Substitutions in a minibinder against a Macrococcus Rho N-terminal domain-containing protein

The starting design was a helical minibinder of 80 residues, modelled against a Rho termination factor N-terminal domain-containing protein from Macrococcus. All structures and outcomes here were computed, with each substitution judged by a predicted interface score rather than by measurement.

Target sequence: MLGKVLGNFTDRLNEALSYVADDLYHTTDKERFDELASDKNATGEVLVKALTLAELKSLAEKHNIEVPSKIKRDDLEGLIEGELYGDVE

Starting binder: SSEEEREERFKRKVAKMIKYLEKAEKEVDDPKLLAAIQQLIKTLKESDPEQLEELKNVFNNLKFLIKENIEEKKQKEQQQ

The predicted pose of the binder on its target:
């Protein structure tokens, strides 16, 4: 899952790693993502949102990732995740 | 033997992450990013197999930020 950061928060396992608005956030933990994307987290603010298809296309272009025509949002998200984060099995 | 295989796979994955981070530590110039790199190396050295999925997520987010920092440096050098 990829998210656009909307407000500041710190990683659970690495207190030196923090995210600020407009950062890209990646996780395989749906519960963590949903917690950050809701206003029911500890801060009471929505801290991430899912990227739109247009935002995913812009991200792919920035990283020179070829985008197949008529690709679905979820498939494009998975393609970008594989290209940007797939180096460690 | 399957427990031995899981532990060995864990050690290999952790070693790969540490190696990447040690190399990145020499290239990154952002102090916050350097602190995050150093803390993750320490956490990985003390980690258990049960933490692998969460550690991979932290590593992948940090790796992305490292790559952006390095790419921004290259672009600034070309604009001079």
């Amino acid at each position: 899952m990829l998210g656009k950061v909307l407000g500041n928060f710190t990683d659970r396992l690495n207190e030196a790693l923090s995210y600020v608005a407009d950062d890209l956030y990646h996780t395989t933990d749906k519960e963590r993502f949903d917690e950050l994307a809701s206003d029911k987290n500890a801060t009471g603010e929505v801290l991430v949102k899912a990227l739109t298809l247009a935002e995913l296309k812009s991200l792919a272009e920035k990283h020179n990732i070829e985008v197949p025509s008529k690709i679905k949002r979820d498939d494009l998200e998975g393609l970008i995740e594989g290209e940007l984060y797939g180096d460690v099995e | 033997s399957s427990e031995e295989e899981r532990e060995e796979r864990f050690k290999r994955k952790v070693a790969k992450m540490i190696k990447y981070l040690e190399k990145a530590e020499k290239e990154v110039d952002d102090p916050k990013l350097l602190a995050a790199i150093q803390q993750l190396i320490k956490t990985l050295k003390e980690s258990d197999p049960e933490q692998l999925e969460e550690l991979k997520n932290v590593f992948n987010n940090l790796k992305f930020l490292i790559k952006e920092n390095i790419e921004e440096k290259k672009q600034k050098e070309q604009q001079q």

The binder's third helix made most of the contacts. Its Leu55, Val58 and Leu62 lay against the target loop bearing Leu13 and Leu17, its Asn57 and Asn61 hydrogen-bonded around target His26 to Thr28, and its Phe64 sat among target Leu24, His63, Leu84 and Tyr85. The second helix met target Asn14, and the first touched target Val88.

The first design changed asparagine 60 to lysine and was predicted to bind more tightly. The asparagine had rested on target Tyr85, while the longer lysine also reached target His26, plausibly covering more aromatic surface. Binder Asn57 traded a hydrogen bond to the target's Thr28 backbone for one to His26. This became the running best.

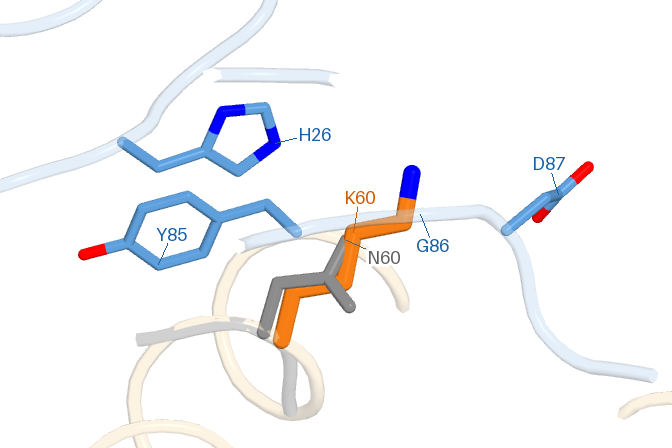
Asparagine 60 to lysine near target His26, Tyr85 and Asp87, with the old side chain gray, the new one orange and target residues blue. The close-ups each come from a single predicted structure, whose polar contacts are dashed; the text goes by what most predictions agree on, which may be fewer bonds.

With asparagine 57 changed to glutamate, the modelled interface deteriorated. Glutamate still bonded to target Thr27 and Thr28 but lost His26, as did binder Lys60. The longer, charged side chain may have fitted this polar patch poorly, and Asn57 stayed.

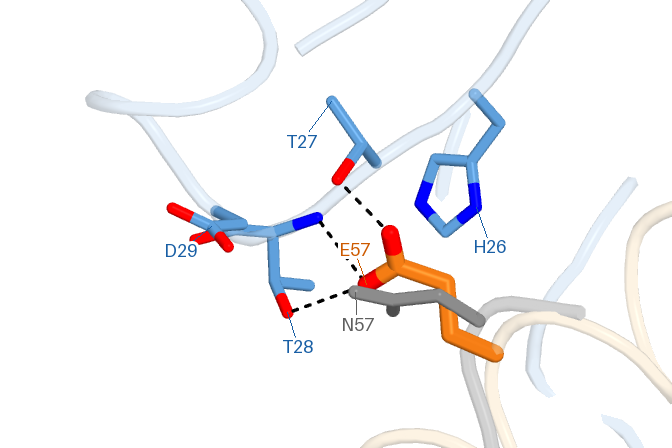
Asparagine 57 to glutamate beside target His26, Thr27, Thr28 and Asp29.

Changing threonine 43 to isoleucine, in the second helix, gave a design predicted to bind far better. Threonine had only grazed target Leu13, whereas isoleucine settled against both Leu13 and Asn14. A larger nonpolar side chain probably buried the leucine more effectively. It was carried forward.

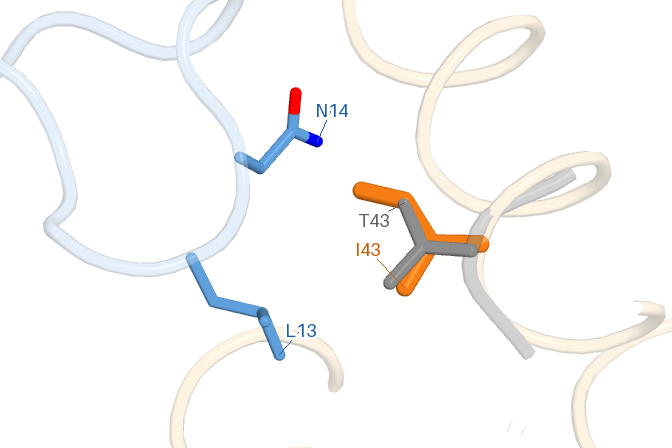
Threonine 43 to isoleucine beside target Leu13 and Asn14.

The next design combined alanine 36 to glycine, asparagine 57 to glycine and phenylalanine 64 to leucine, and was far inferior by the score. The model could not place it reliably, so its contacts were unknown. The glycines removed side chains that had met target Leu17 and His26 to Thr28 and may have loosened the helices, while leucine offered less surface than the ring. No single cause could be identified, and none was kept.

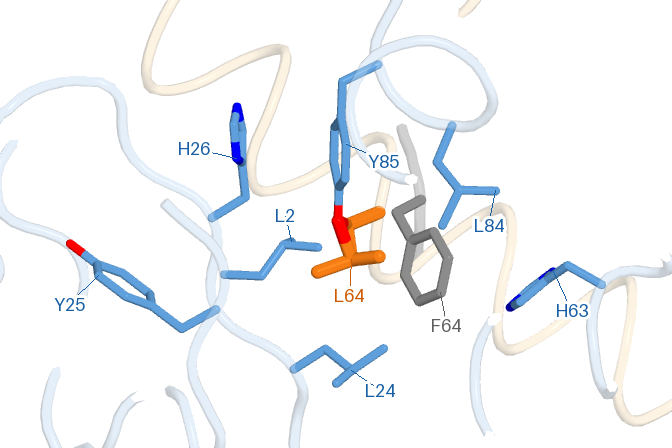
Phenylalanine 64 to leucine, with target residues including Leu24, His63, Leu84 and Tyr85.

Lysine 63 to arginine, phenylalanine 64 to tyrosine and leucine 65 to lysine together improved the modelled interface. Arg63 bonded to the backbone of target Gly86, where lysine had made no lasting contact. Tyr64 kept most of the ring's packing, gave up target Leu84 and hydrogen-bonded to target His63. Leu65 had hardly reached the target, but Lys65 lay along target Leu17 and Tyr19, bonded to the Ser18 backbone and formed a salt bridge with Asp23. Binder Glu68 also paired with target Lys62. Any of these could have contributed, and all three substitutions joined the running best.

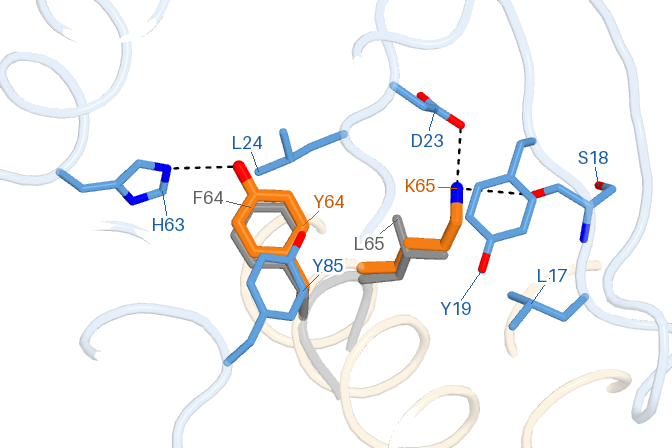
Phenylalanine 64 to tyrosine and leucine 65 to lysine, with target Leu17, Tyr19, Asp23, Leu24, His63 and Tyr85.

Lysine 13 to glutamine, in the first helix, left predicted binding about the same. The lysine had only brushed target Glu89, so there was apparently little to lose when glutamine made no regular contact. The lysine was retained.

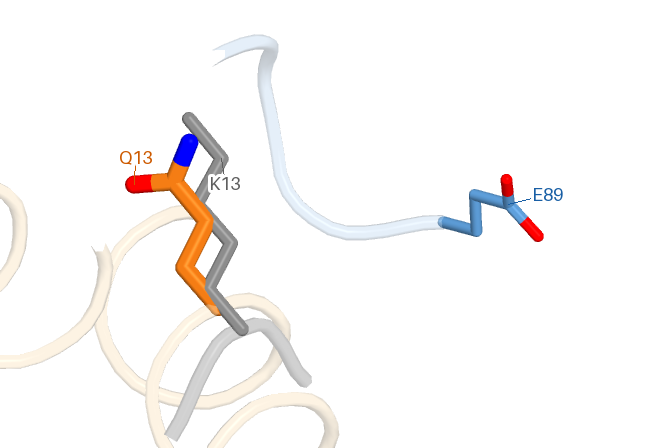
Lysine 13 to glutamine near target Glu89.

Glutamine 39 to serine made no clear difference to the score. Packing against target Asn14 and Ala16 gave way to a hydrogen bond with Asn14, apparently an even exchange, and the running best stood.

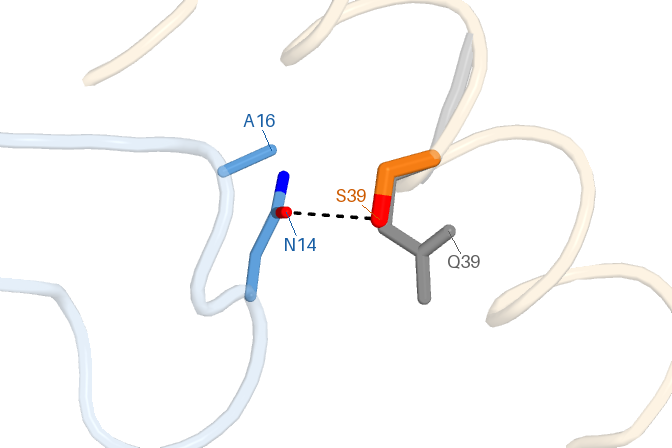
Glutamine 39 to serine beside target Asn14 and Ala16.

A design changing isoleucine 43 to asparagine was predicted to bind more weakly and was set aside. Asparagine bonded to the backbone of target Leu13 but gave up the packing on Leu13 and Asn14. Together with the earlier threonine, this suggested that nonpolar bulk mattered more here than a polar group.

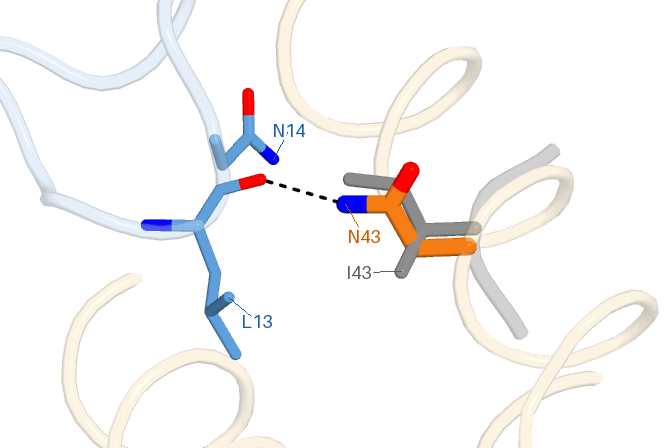
Isoleucine 43 to asparagine beside target Leu13 and Asn14.

Asparagine 57 to aspartate, glutamate 68 to glutamine and glutamine 75 to lysine together scored about level with the running best and were not adopted. Aspartate bonded to target Thr27 and Thr28 but not His26, Gln68 lost the salt bridge to target Lys62, and position 75 stayed clear of the target. Unless the effects offset one another, an acid of asparagine's length was tolerated at 57 and that salt bridge was dispensable.

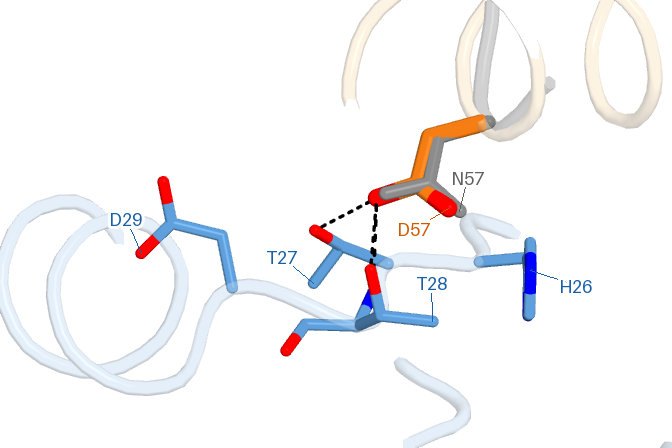
Asparagine 57 to aspartate beside target His26, Thr27, Thr28 and Asp29.

Lysine 60 to glutamine, lysine 65 to isoleucine and lysine 67 to glutamate were jointly expected to hurt binding. Gln60 still met target His26 and Tyr85 but lacked the salt bridge to Asp87 that Lys60 made in the running best. Ile65 kept only its packing on target Tyr19, losing Leu17, Ser18 and Asp23. Position 67 had no stable contact either way. Lost positive charge against an acidic target was a plausible shared cause, and the lysines stayed.

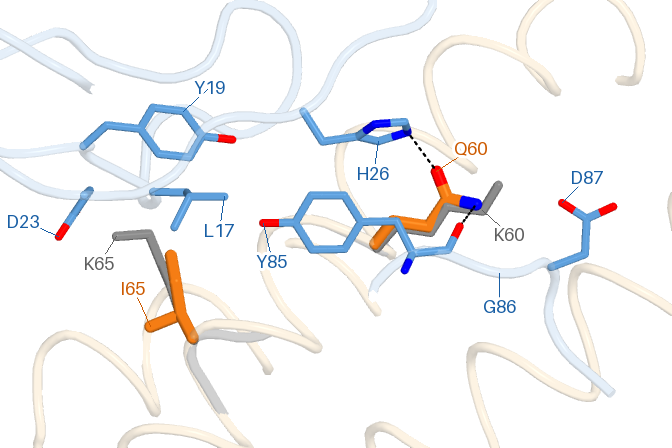
Lysine 60 to glutamine and lysine 65 to isoleucine, with target Tyr19, Asp23, His26, Tyr85 and Asp87.

Lysine 76 to arginine had no evident effect on predicted binding. Neither side chain engaged the target from this far end of the third helix, and the substitution was dropped.

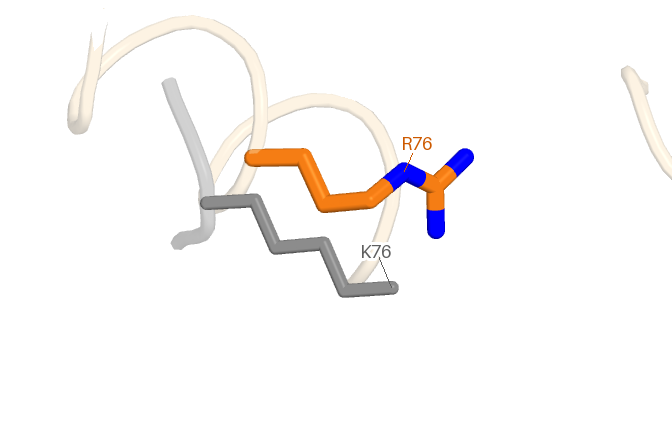
Lysine 76 to arginine, with no target residue close enough to be drawn.

When leucine 62 was changed to lysine, the modelled interface deteriorated sharply. Lysine bonded to the backbone of target Ser18 but abandoned the packing on Leu17. Binder Ala36 also lost its hold on target Asn14, Ala16 and Leu17, although binder Ile43 now touched Leu17. A charge in this nonpolar spot probably disturbed how the target loop sat against the helices. Leu62 remained.

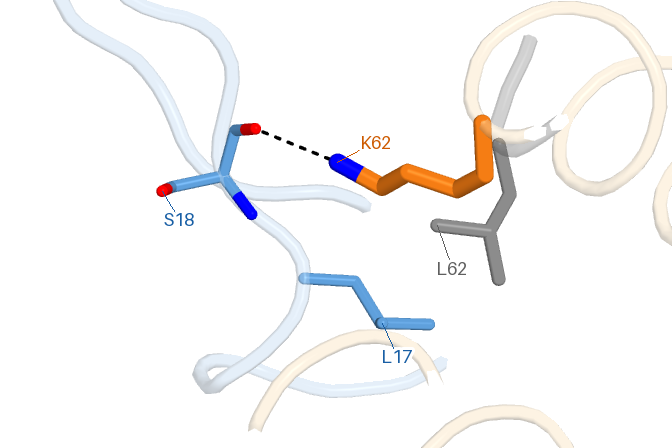
Leucine 62 to lysine beside target Leu17 and Ser18.

A design with alanine 35 to isoleucine, leucine 40 to arginine and lysine 65 to glutamate was predicted to bind far worse and was discarded. No trustworthy arrangement emerged. Ala35 and Leu40 had only skimmed target Ala16 and Asn14, so larger residues might have crowded that loop or upset the binder's fold, and Glu65 might have repelled target Asp23. These possibilities could not be separated.

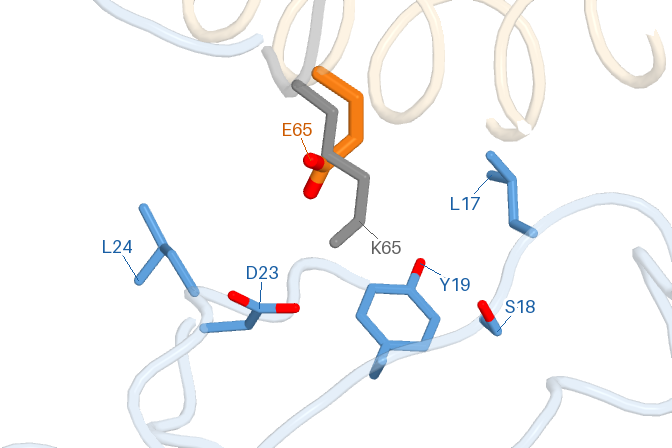
Lysine 65 to glutamate, with target Leu17, Ser18, Tyr19, Asp23 and Leu24.

Glutamate 71 to lysine left the score essentially unchanged and was not kept. Glutamate had no consistent partner and lysine only just reached target His63, so this position seemed too peripheral for its charge to matter.

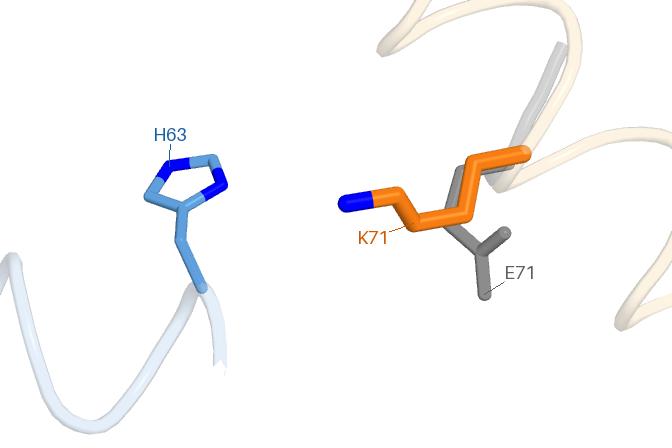
Glutamate 71 to lysine near target His63.

After lysine 16 was changed to leucine, predicted binding was much as before. A hydrogen bond to the backbone of target Glu89 was replaced by packing on Val88 and Glu89. The target's tail seemed to accept either, and the running best kept its lysine.

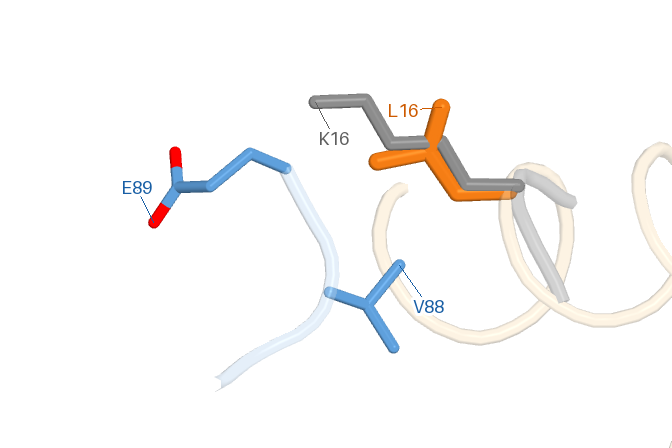
Lysine 16 to leucine beside target Val88 and Glu89.

Glutamate 54 to glutamine, asparagine 57 to tyrosine and lysine 65 to arginine produced a design predicted to bind much more weakly. Gln54 lost the salt bridge to target Arg12. Tyr57 lay against target Tyr25 and Thr27 without asparagine's hydrogen bonds. Arg65 preserved the links to target Ser18, Tyr19 and Asp23 but not Leu17. Binder Leu62 also left that leucine, and binder Lys56 parted from target Asp87. The loss could not be assigned to one substitution, and none was adopted.

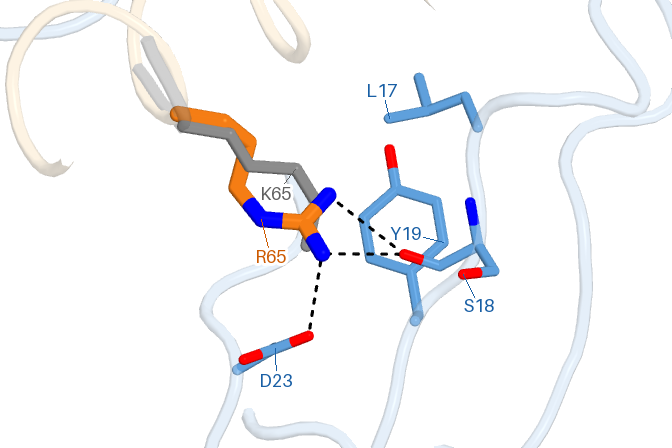
Lysine 65 to arginine, with target Leu17, Ser18, Tyr19 and Asp23.

The best design overall carried Ile43, Lys60, Arg63, Tyr64 and Lys65. It had a confidently modelled interface and was predicted to bind far better than the start.

Final binder: SSEEEREERFKRKVAKMIKYLEKAEKEVDDPKLLAAIQQLIKILKESDPEQLEELKNVFKNLRYKIKENIEEKKQKEQQQ

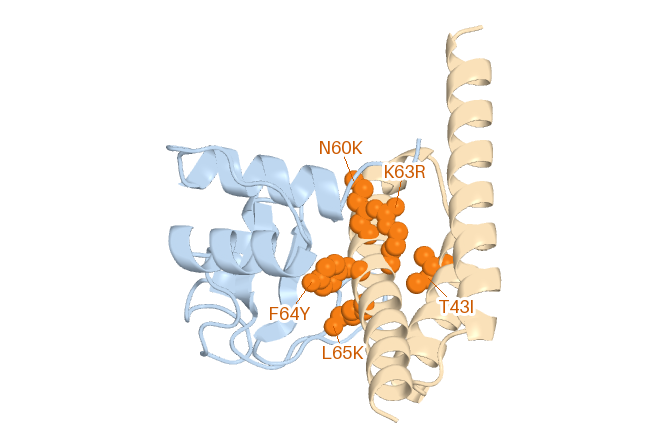
The final complex, with the target pale blue, the binder pale orange and side chains that differ from the start as orange spheres.

For this target, the predictions favored nonpolar side chains against its Leu13 and Leu17, supplied by binder Ile43 and Leu62, with polar or charged replacements best avoided. They favored lysine at binder position 60, reaching target His26, Tyr85 and Asp87, and a short polar residue at 57 beside target Thr27 and Thr28, where glutamate fared worse. Arg63, Tyr64 and Lys65 were favored as a group, offering a backbone hydrogen bond, an aromatic ring by target His63 and a positive charge by target Asp23. Binder Ala36, Glu54 and Asn61 also carried the interface but were never tested alone. Combinations that put glycines in the helices, stripped the interface lysines or placed tyrosine at 57 were disfavored, while the substitutions tried in the first helix and from position 71 onward made little predicted difference.